Student: The target is S-adenosylmethionine decarboxylase from Chitinophagaceae: MPPVKYLPGTHIIASLETADIALLTTHEAFQQEINRLIASYDLHNLGAVYHNFSPAGFTAVICLSESHISIHTWPEFGKVNLDIYLSNYKRCNDGTVQAIYEALVTFFKARVLQHHNLNR

The starting minibinder is: MKNMTPEEREEAKFAQRQYIADYTAFARLLRELLAKGKLSPEKQEHVKRIIAFFEEDVEYFKKVLRELEQ

Folding the sequences together gives this model.
């Protein structure tokens, strides 16, 4: 009988590229989209920090009860670095991690430059 | 594969430097959240675990960068 705690959670680290630079400039549109996703998957936001860089670009860390989502944009290169981790300690979140990742790729109108799938 | 062209090696180094900067900033933002002193002890411990994840990732990216620089 394997303990549930031996089911490591899915951790996605990805770099994306997009031509839609407006989406990378400030965090407000991303903030609306990620809040929608968090609610639709019944995730619990414990606190988030958003920061707009001058003259453009943003970073954010969203702390969830079982995980985190973080992002850093580089408008000068058309790039987004994403980090999405959901623990499987209390429930299986593998499908949710993948669904949130795919929704963000779609939101940014992006193609994937690098994708790393880790188990932690 | 360890047969990188010079251009591929430079692109890989650039990517690692971006990751190091990004994950260092993620950890800093969370430390600012902790410093506000408004989180319950349970939430503070959760945030500290996330900081540890980011710092472990920074150390991994630094190791990869060092290998690329040799």
């Amino acid at each position: 009988m394997p303990p549930v705690k031996y089911l490591p959670g899915t951790h996605i680290i990805a770099s994306l590229e997009t031509a839609d630079i407006a989406l990378l400039t400030t965090h407000e549109a991303f903030q609306q989209e990620i809040n929608r996703l968090i609610a639709s998957y019944d995730l619990h936001n414990l606190g988030a920090v958003y920061h707009n860089f001058s003259p453009a670009g943003f970073t954010a860390v969203i702390c969830l009860s079982e995980s985190h989502i973080s992002i850093h944009t580089w408008p000068e290169f058309g790039k987004v670095n994403l980090d999405i981790y959901l623990s499987n300690y209390k429930r299986c979140n593998d499908g949710t991690v993948q669904a949130i990742y795919e929704a963000l790729v779609t939101f940014f109108k992006a193609r994937v430059l690098q994708h790393h799938n880790l188990n932690r | 594969m360890k047969n990188m062209t010079p251009e591929e090696r430079e692109e890989a180094k650039f990517a690692q430097r971006q990751y190091i900067a990004d994950y260092t900033a993620f950890a800093r933002l969370l430390r600012e959240l902790l410093a506000k002193g408004k989180l319950s002890p349970e939430k503070q411990e959760h945030v500290k675990r996330i900081i540890a994840f980011f710092e472990e990732d920074v150390e991994y990216f630094k190791k990869v960068l060092r290998e690329l620089e040799q």

All structures and effects here are computed by comparing predicted interfaces, not measured.

Before I order F to V at position 61, does it hurt predicted binding?

Tutor: Yes, predicted binding suffers. The binder's F61 only grazes target I13, yet with valine the complex cannot be placed reliably. So light a contact doesn't explain the loss.

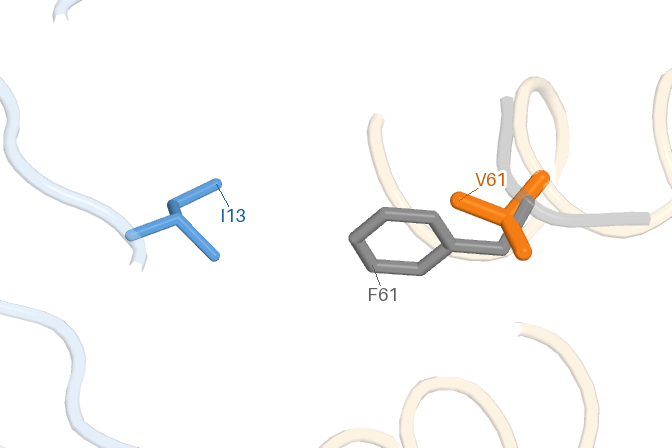
F to V at position 61, overlaid on the parent's pose near target I13, with the old side chain gray, the new one orange and target residues blue. In every panel, a dashed line is a polar contact in that particular model; the discussion ignores those that don't recur across predictions.

Student: Which direction does binding move with F to W at position 54?

Tutor: Downward, in the prediction. The binder's F54 rests against target V61, H68 and S70, and tryptophan yields no reliable pose. The larger ring may not fit there.

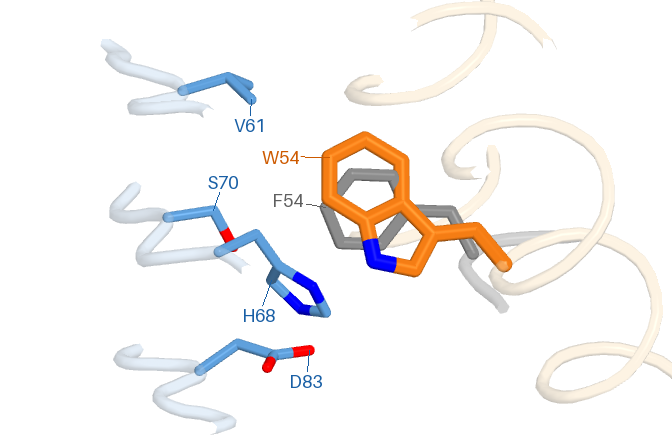
F to W at position 54, with target V61, H68, S70 and D83.

Student: Would you expect Y to V at position 23 to help?

Tutor: No, it should hinder engagement. The binder's Y23 packs against target D83 and hydrogen-bonds to it. Valine has neither the reach nor the hydroxyl, which may be why its pose is uncertain.

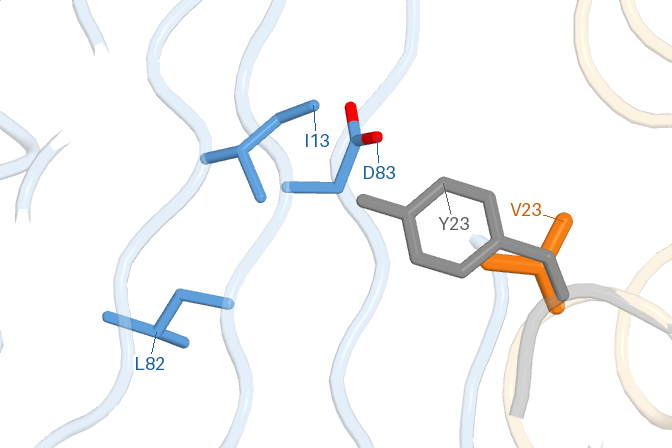
Y to V at position 23, overlaid on the parent's pose near target I13, L82 and D83.

Student: Does it hurt to combine F to P at position 26, L to F at 33, F to Y at 54 and D to T at 57?

Tutor: Yes, predicted binding drops, with no dependable pose. The binder's F26 lay across target V61, S70, I71 and H72, and proline both removes that ring and tends to break helices. It is a likely culprit, though the edits aren't separated.

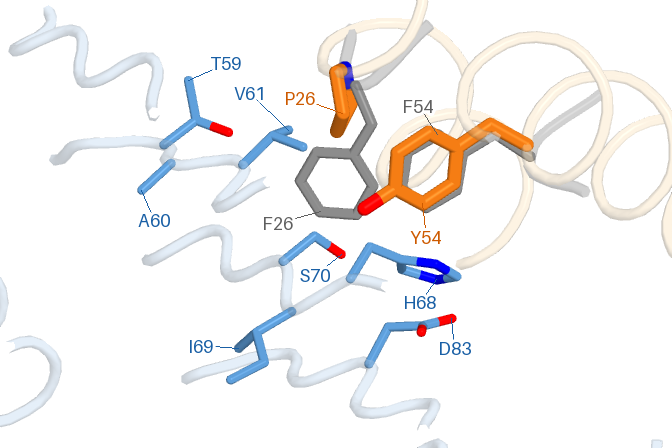
F to Y at position 54 and F to P at 26, with target V61, H68 and S70.

Student: Which way does binding go with A to Q at position 15 and Q to L at 18?

Tutor: Sharply upward, as modelled, so this becomes the parent. Binder position 15 had no steady contact, and glutamine now hydrogen-bonds to target S15, K79 and N81. Binder L18 gives up a hydrogen bond to target K79 but packs against F77 as well as W74. Leucine plausibly suits that aromatic patch, though either edit could drive the gain.

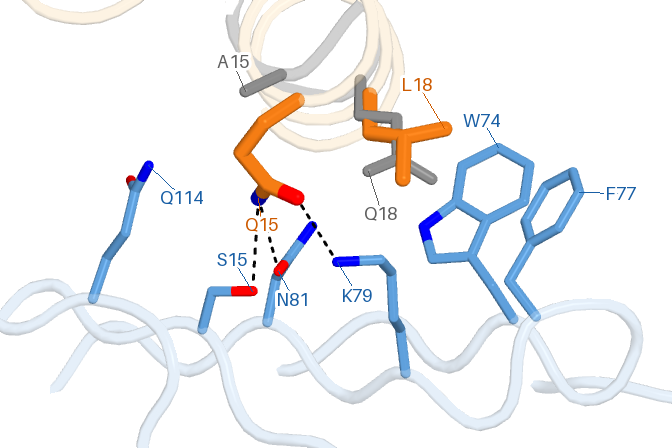
Q to L at position 18 and A to Q at 15, with target S15, W74, F77, K79 and N81.

Student: Should Q to L at position 15, L to S at 18, I to E at 50 and D to L at 57 help?

Tutor: No, they should hinder engagement badly, and no trustworthy pose emerges. The binder loses Q15's hydrogen-bonding group, L18's greasy side chain and D57's salt bridge partner charge for target R120. It also puts a charge where I50 met target C63 and H68. Any of these could contribute.

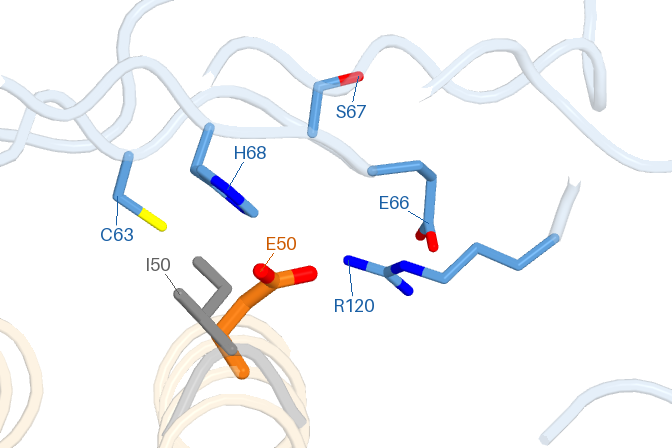
I to E at position 50, with target C63, E66, S67 and H68.

Student: Before I order L to S at position 18, Y to F at 19, D to G at 22 and F to H at 53, do they hurt?

Tutor: Yes, predicted binding suffers greatly. The binder's D22 hydrogen-bonded to target H72, W74 and N81, while glycine only brushes H72. Binder S18 gains a bond to target N81 but loses F77, F19 cannot bond to target Q114, and H53 retains just a touch of target R120. I suspect the lost aspartate, but nothing isolates it.

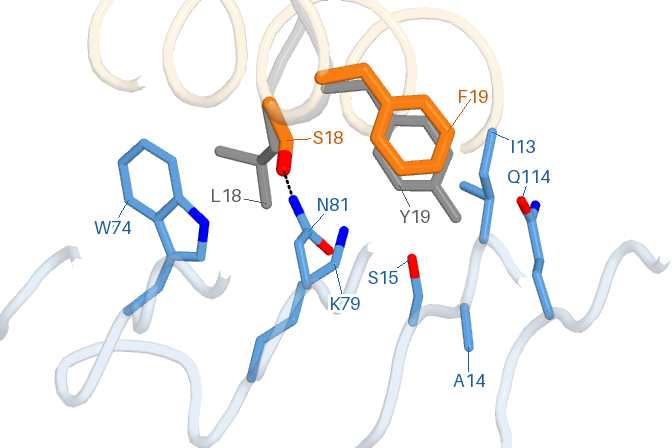
Y to F at position 19 and L to S at 18, with target I13, W74, N81 and Q114.

Student: Which direction for L to I at position 33?

Tutor: Downward, by prediction. Both side chains pack against target V49, so the local contact doesn't explain it. Farther away, binder A21 loses its packing with target W74, and binder D22 with target N81, perhaps because the helix shifts.

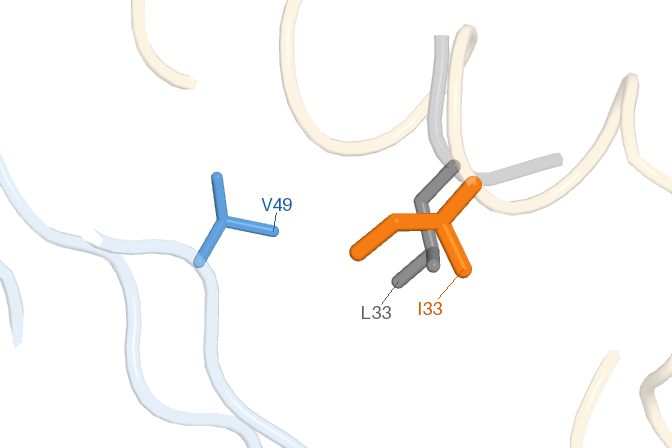
L to I at position 33, with target V49.

Student: Would you expect help from A to D at position 25, R to K at 31, K to A at 43 and H to Y at 46?

Tutor: Yes, it should help, and this is the new parent. Binder D25 packs against and hydrogen-bonds to target H72, which alanine hardly reached. Binder Y46 lies along target E66 and S67 and bonds to their backbone, whereas histidine bonded to that of L64 and S67. Binder positions 31 and 43 make little or no contact either way. The gain probably comes from 25 or 46, but the credit can't be divided.

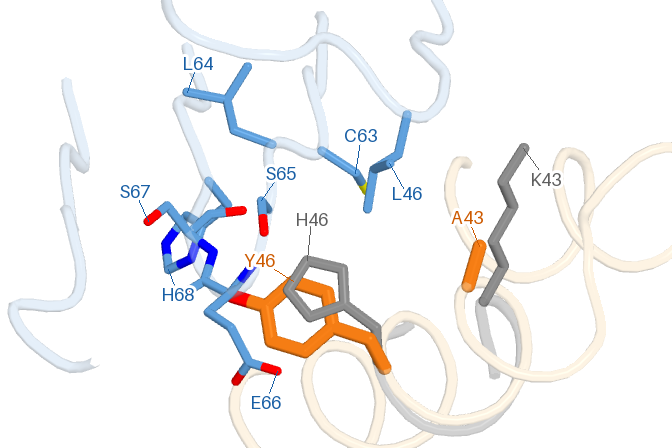
H to Y at position 46 and K to A at 43, with target L46, L64, E66 and S67.

Student: Does binding suffer with D to E at position 25, L to A at 29, L to R at 39 and F to Q at 54?

Tutor: Yes, the predicted loss is large. Binder E25 loses the bond to target H72. Binder L29 covered target V49, T59, A60 and V61, while alanine reaches only V61. Binder Q54 trades packing for a hydrogen bond to target H68, and R39 bonds to the backbone of target L46. These new bonds apparently don't repay the losses.

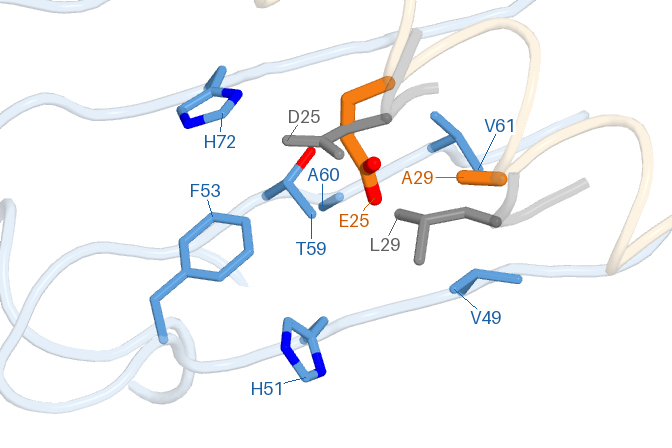
L to A at position 29 and D to E at 25, with target V49, T59, A60, V61 and H72.

Student: Which way does F to H at position 53 move binding on its own?

Tutor: Upward, in the prediction, so it is carried forward. The binder's F53 touched target H11, H68 and R120, while histidine makes no steady contact. The contacts don't explain the gain, but it shows that an edit from a losing combination can help in another setting.

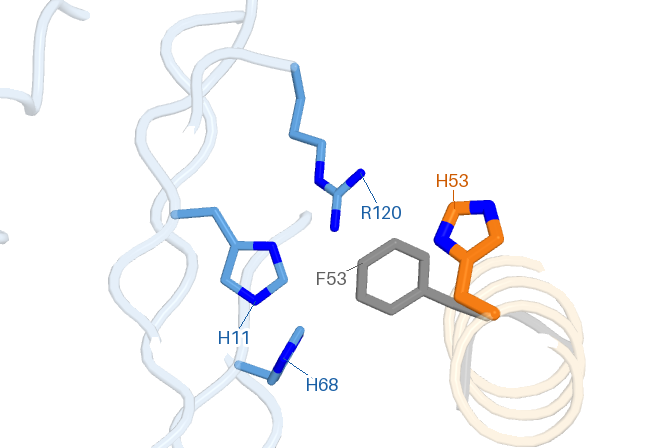
F to H at position 53, with target H11, H68 and R120.

Student: Should L to F at position 18 help?

Tutor: No, it should hinder engagement severely. Binder F18 still meets target W74 and F77 and adds K79, so more contact is not necessarily better. The ring may be too bulky for a spot that leucine fits.

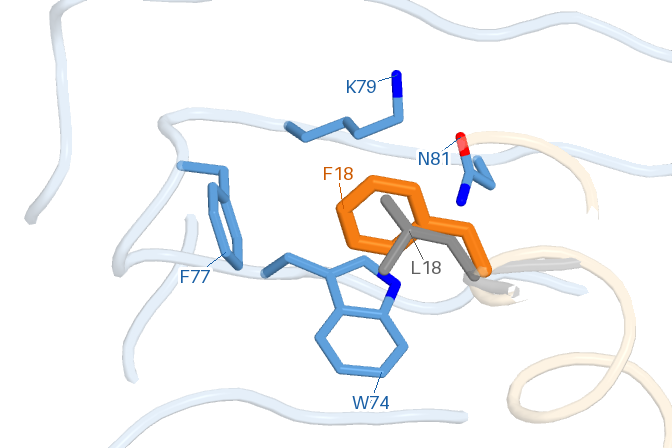
L to F at position 18, with target W74, F77, K79 and N81.

Student: Before I order Y to L at position 23 with F to W at 54, is there a cost?

Tutor: Yes, a large predicted one. Binder L23 cannot hydrogen-bond to target D83 and scarcely reaches it. Binder W54 spreads beyond target H68 to V61 and S70, while binder V47 loses target C63. This agrees with the earlier single edits at both positions.

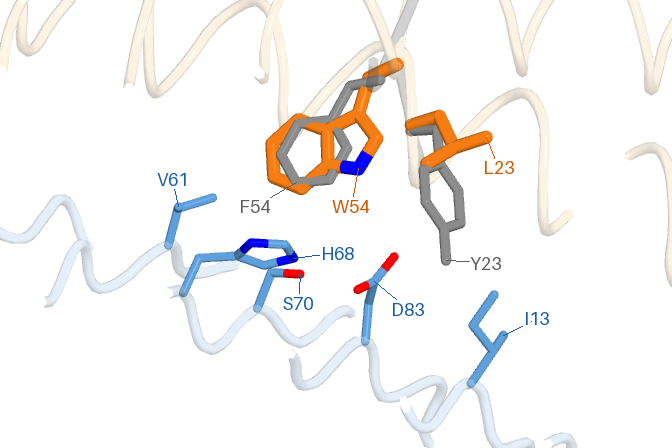
F to W at position 54 and Y to L at 23, with target V61, H68, S70 and D83.

Student: Which direction with F to L at both positions 26 and 54?

Tutor: Steeply downward, as computed. Binder L26 keeps target V61 but loses S70, I71 and H72, and binder L54 comes away from target H68. This strand surface seems to need flat rings as well as greasiness, though the two edits aren't separated.

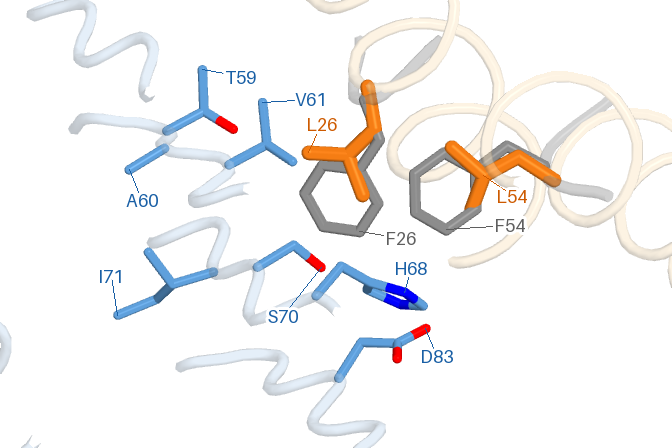
F to L at positions 26 and 54, with target V61, H68, S70 and I71.

Student: Would you expect F to H at position 54 to help?

Tutor: No, it should hinder engagement. Binder H54 keeps target H68, touches D83 and hydrogen-bonds to S70. But binder L18 loses target F77, and binder D25 loses its bond to target H72. Phenylalanine's size and nonpolar face together may seat the binder better.

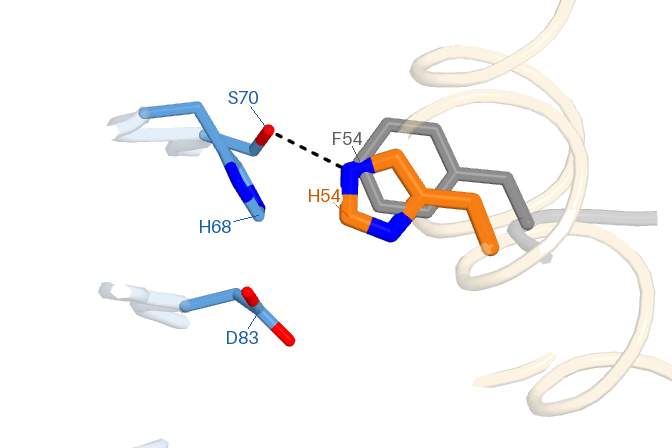
F to H at position 54, with target H68, S70 and D83.

Student: Does L to V at position 29 hurt?

Tutor: No, it is predicted to be essentially neutral, and the parent stays. Binder V29 keeps target V49 but loses T59, A60 and V61. Binder L33 shifts from target V49 to A48, binder D25 meets target F53, and binder I50 meets target C63, which may compensate.

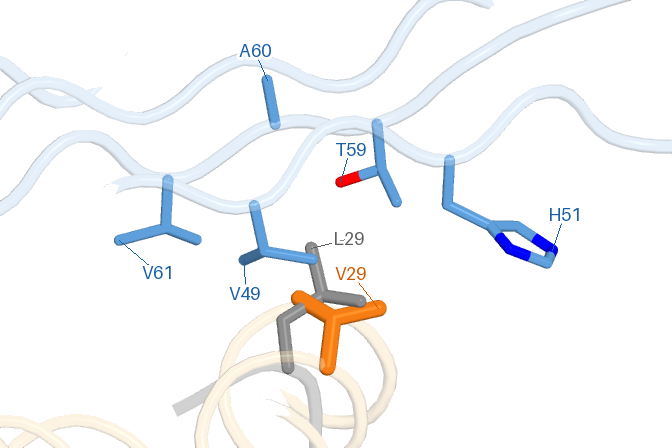
L to V at position 29, with target V49, T59, A60 and V61.

Student: Which design is best overall?

Tutor: The one carrying Q15, L18, D25, K31, A43, Y46 and H53. It is predicted to bind far better than the start, with a confidently modelled interface.

Its sequence is: MKNMTPEEREEAKFQQRLYIADYTDFARLLKELLAKGKLSPEAQEYVKRIIAHFEEDVEYFKKVLRELEQ

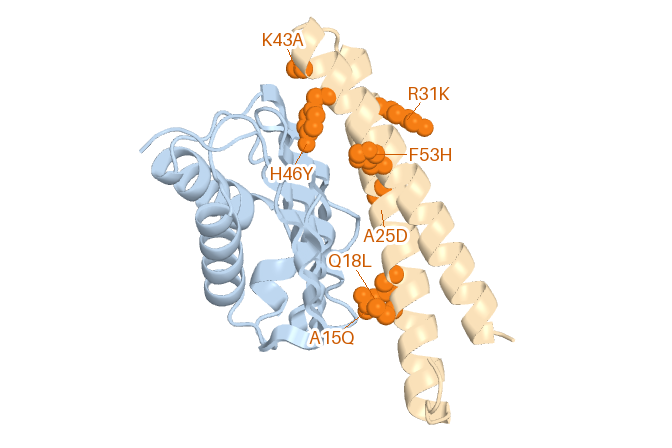
The final complex, with the target pale blue, the binder pale orange and side chains that differ from the start as orange spheres.

Student: What does this target want from a binder?

Tutor: The predictions favor a nonpolar center on the target's strands: binder F26 over target V61 and S70 to H72, F54 against target H68, and L29 and L33 near target V49. Valine is tolerated at binder position 29.

Around that center they favor hydrogen bonds from binder D22 to target H72, W74 and N81, from D25 to target H72, and from Y23 to target D83. At the ends, they favor binder L18 on target W74 and F77, and binder Y46 along target E66 and S67. Binder Q15 arrived with L18, but its bonds don't persist in the final model. Support for binder positions 15, 22, 25, 26 and 46 comes only from combined edits.

In the binder, they prefer histidine to phenylalanine at 53. They argue against phenylalanine at 18, aliphatic replacements at 23, isoleucine at 33, valine at 61, and replacing F54, whether with something larger, smaller or more polar.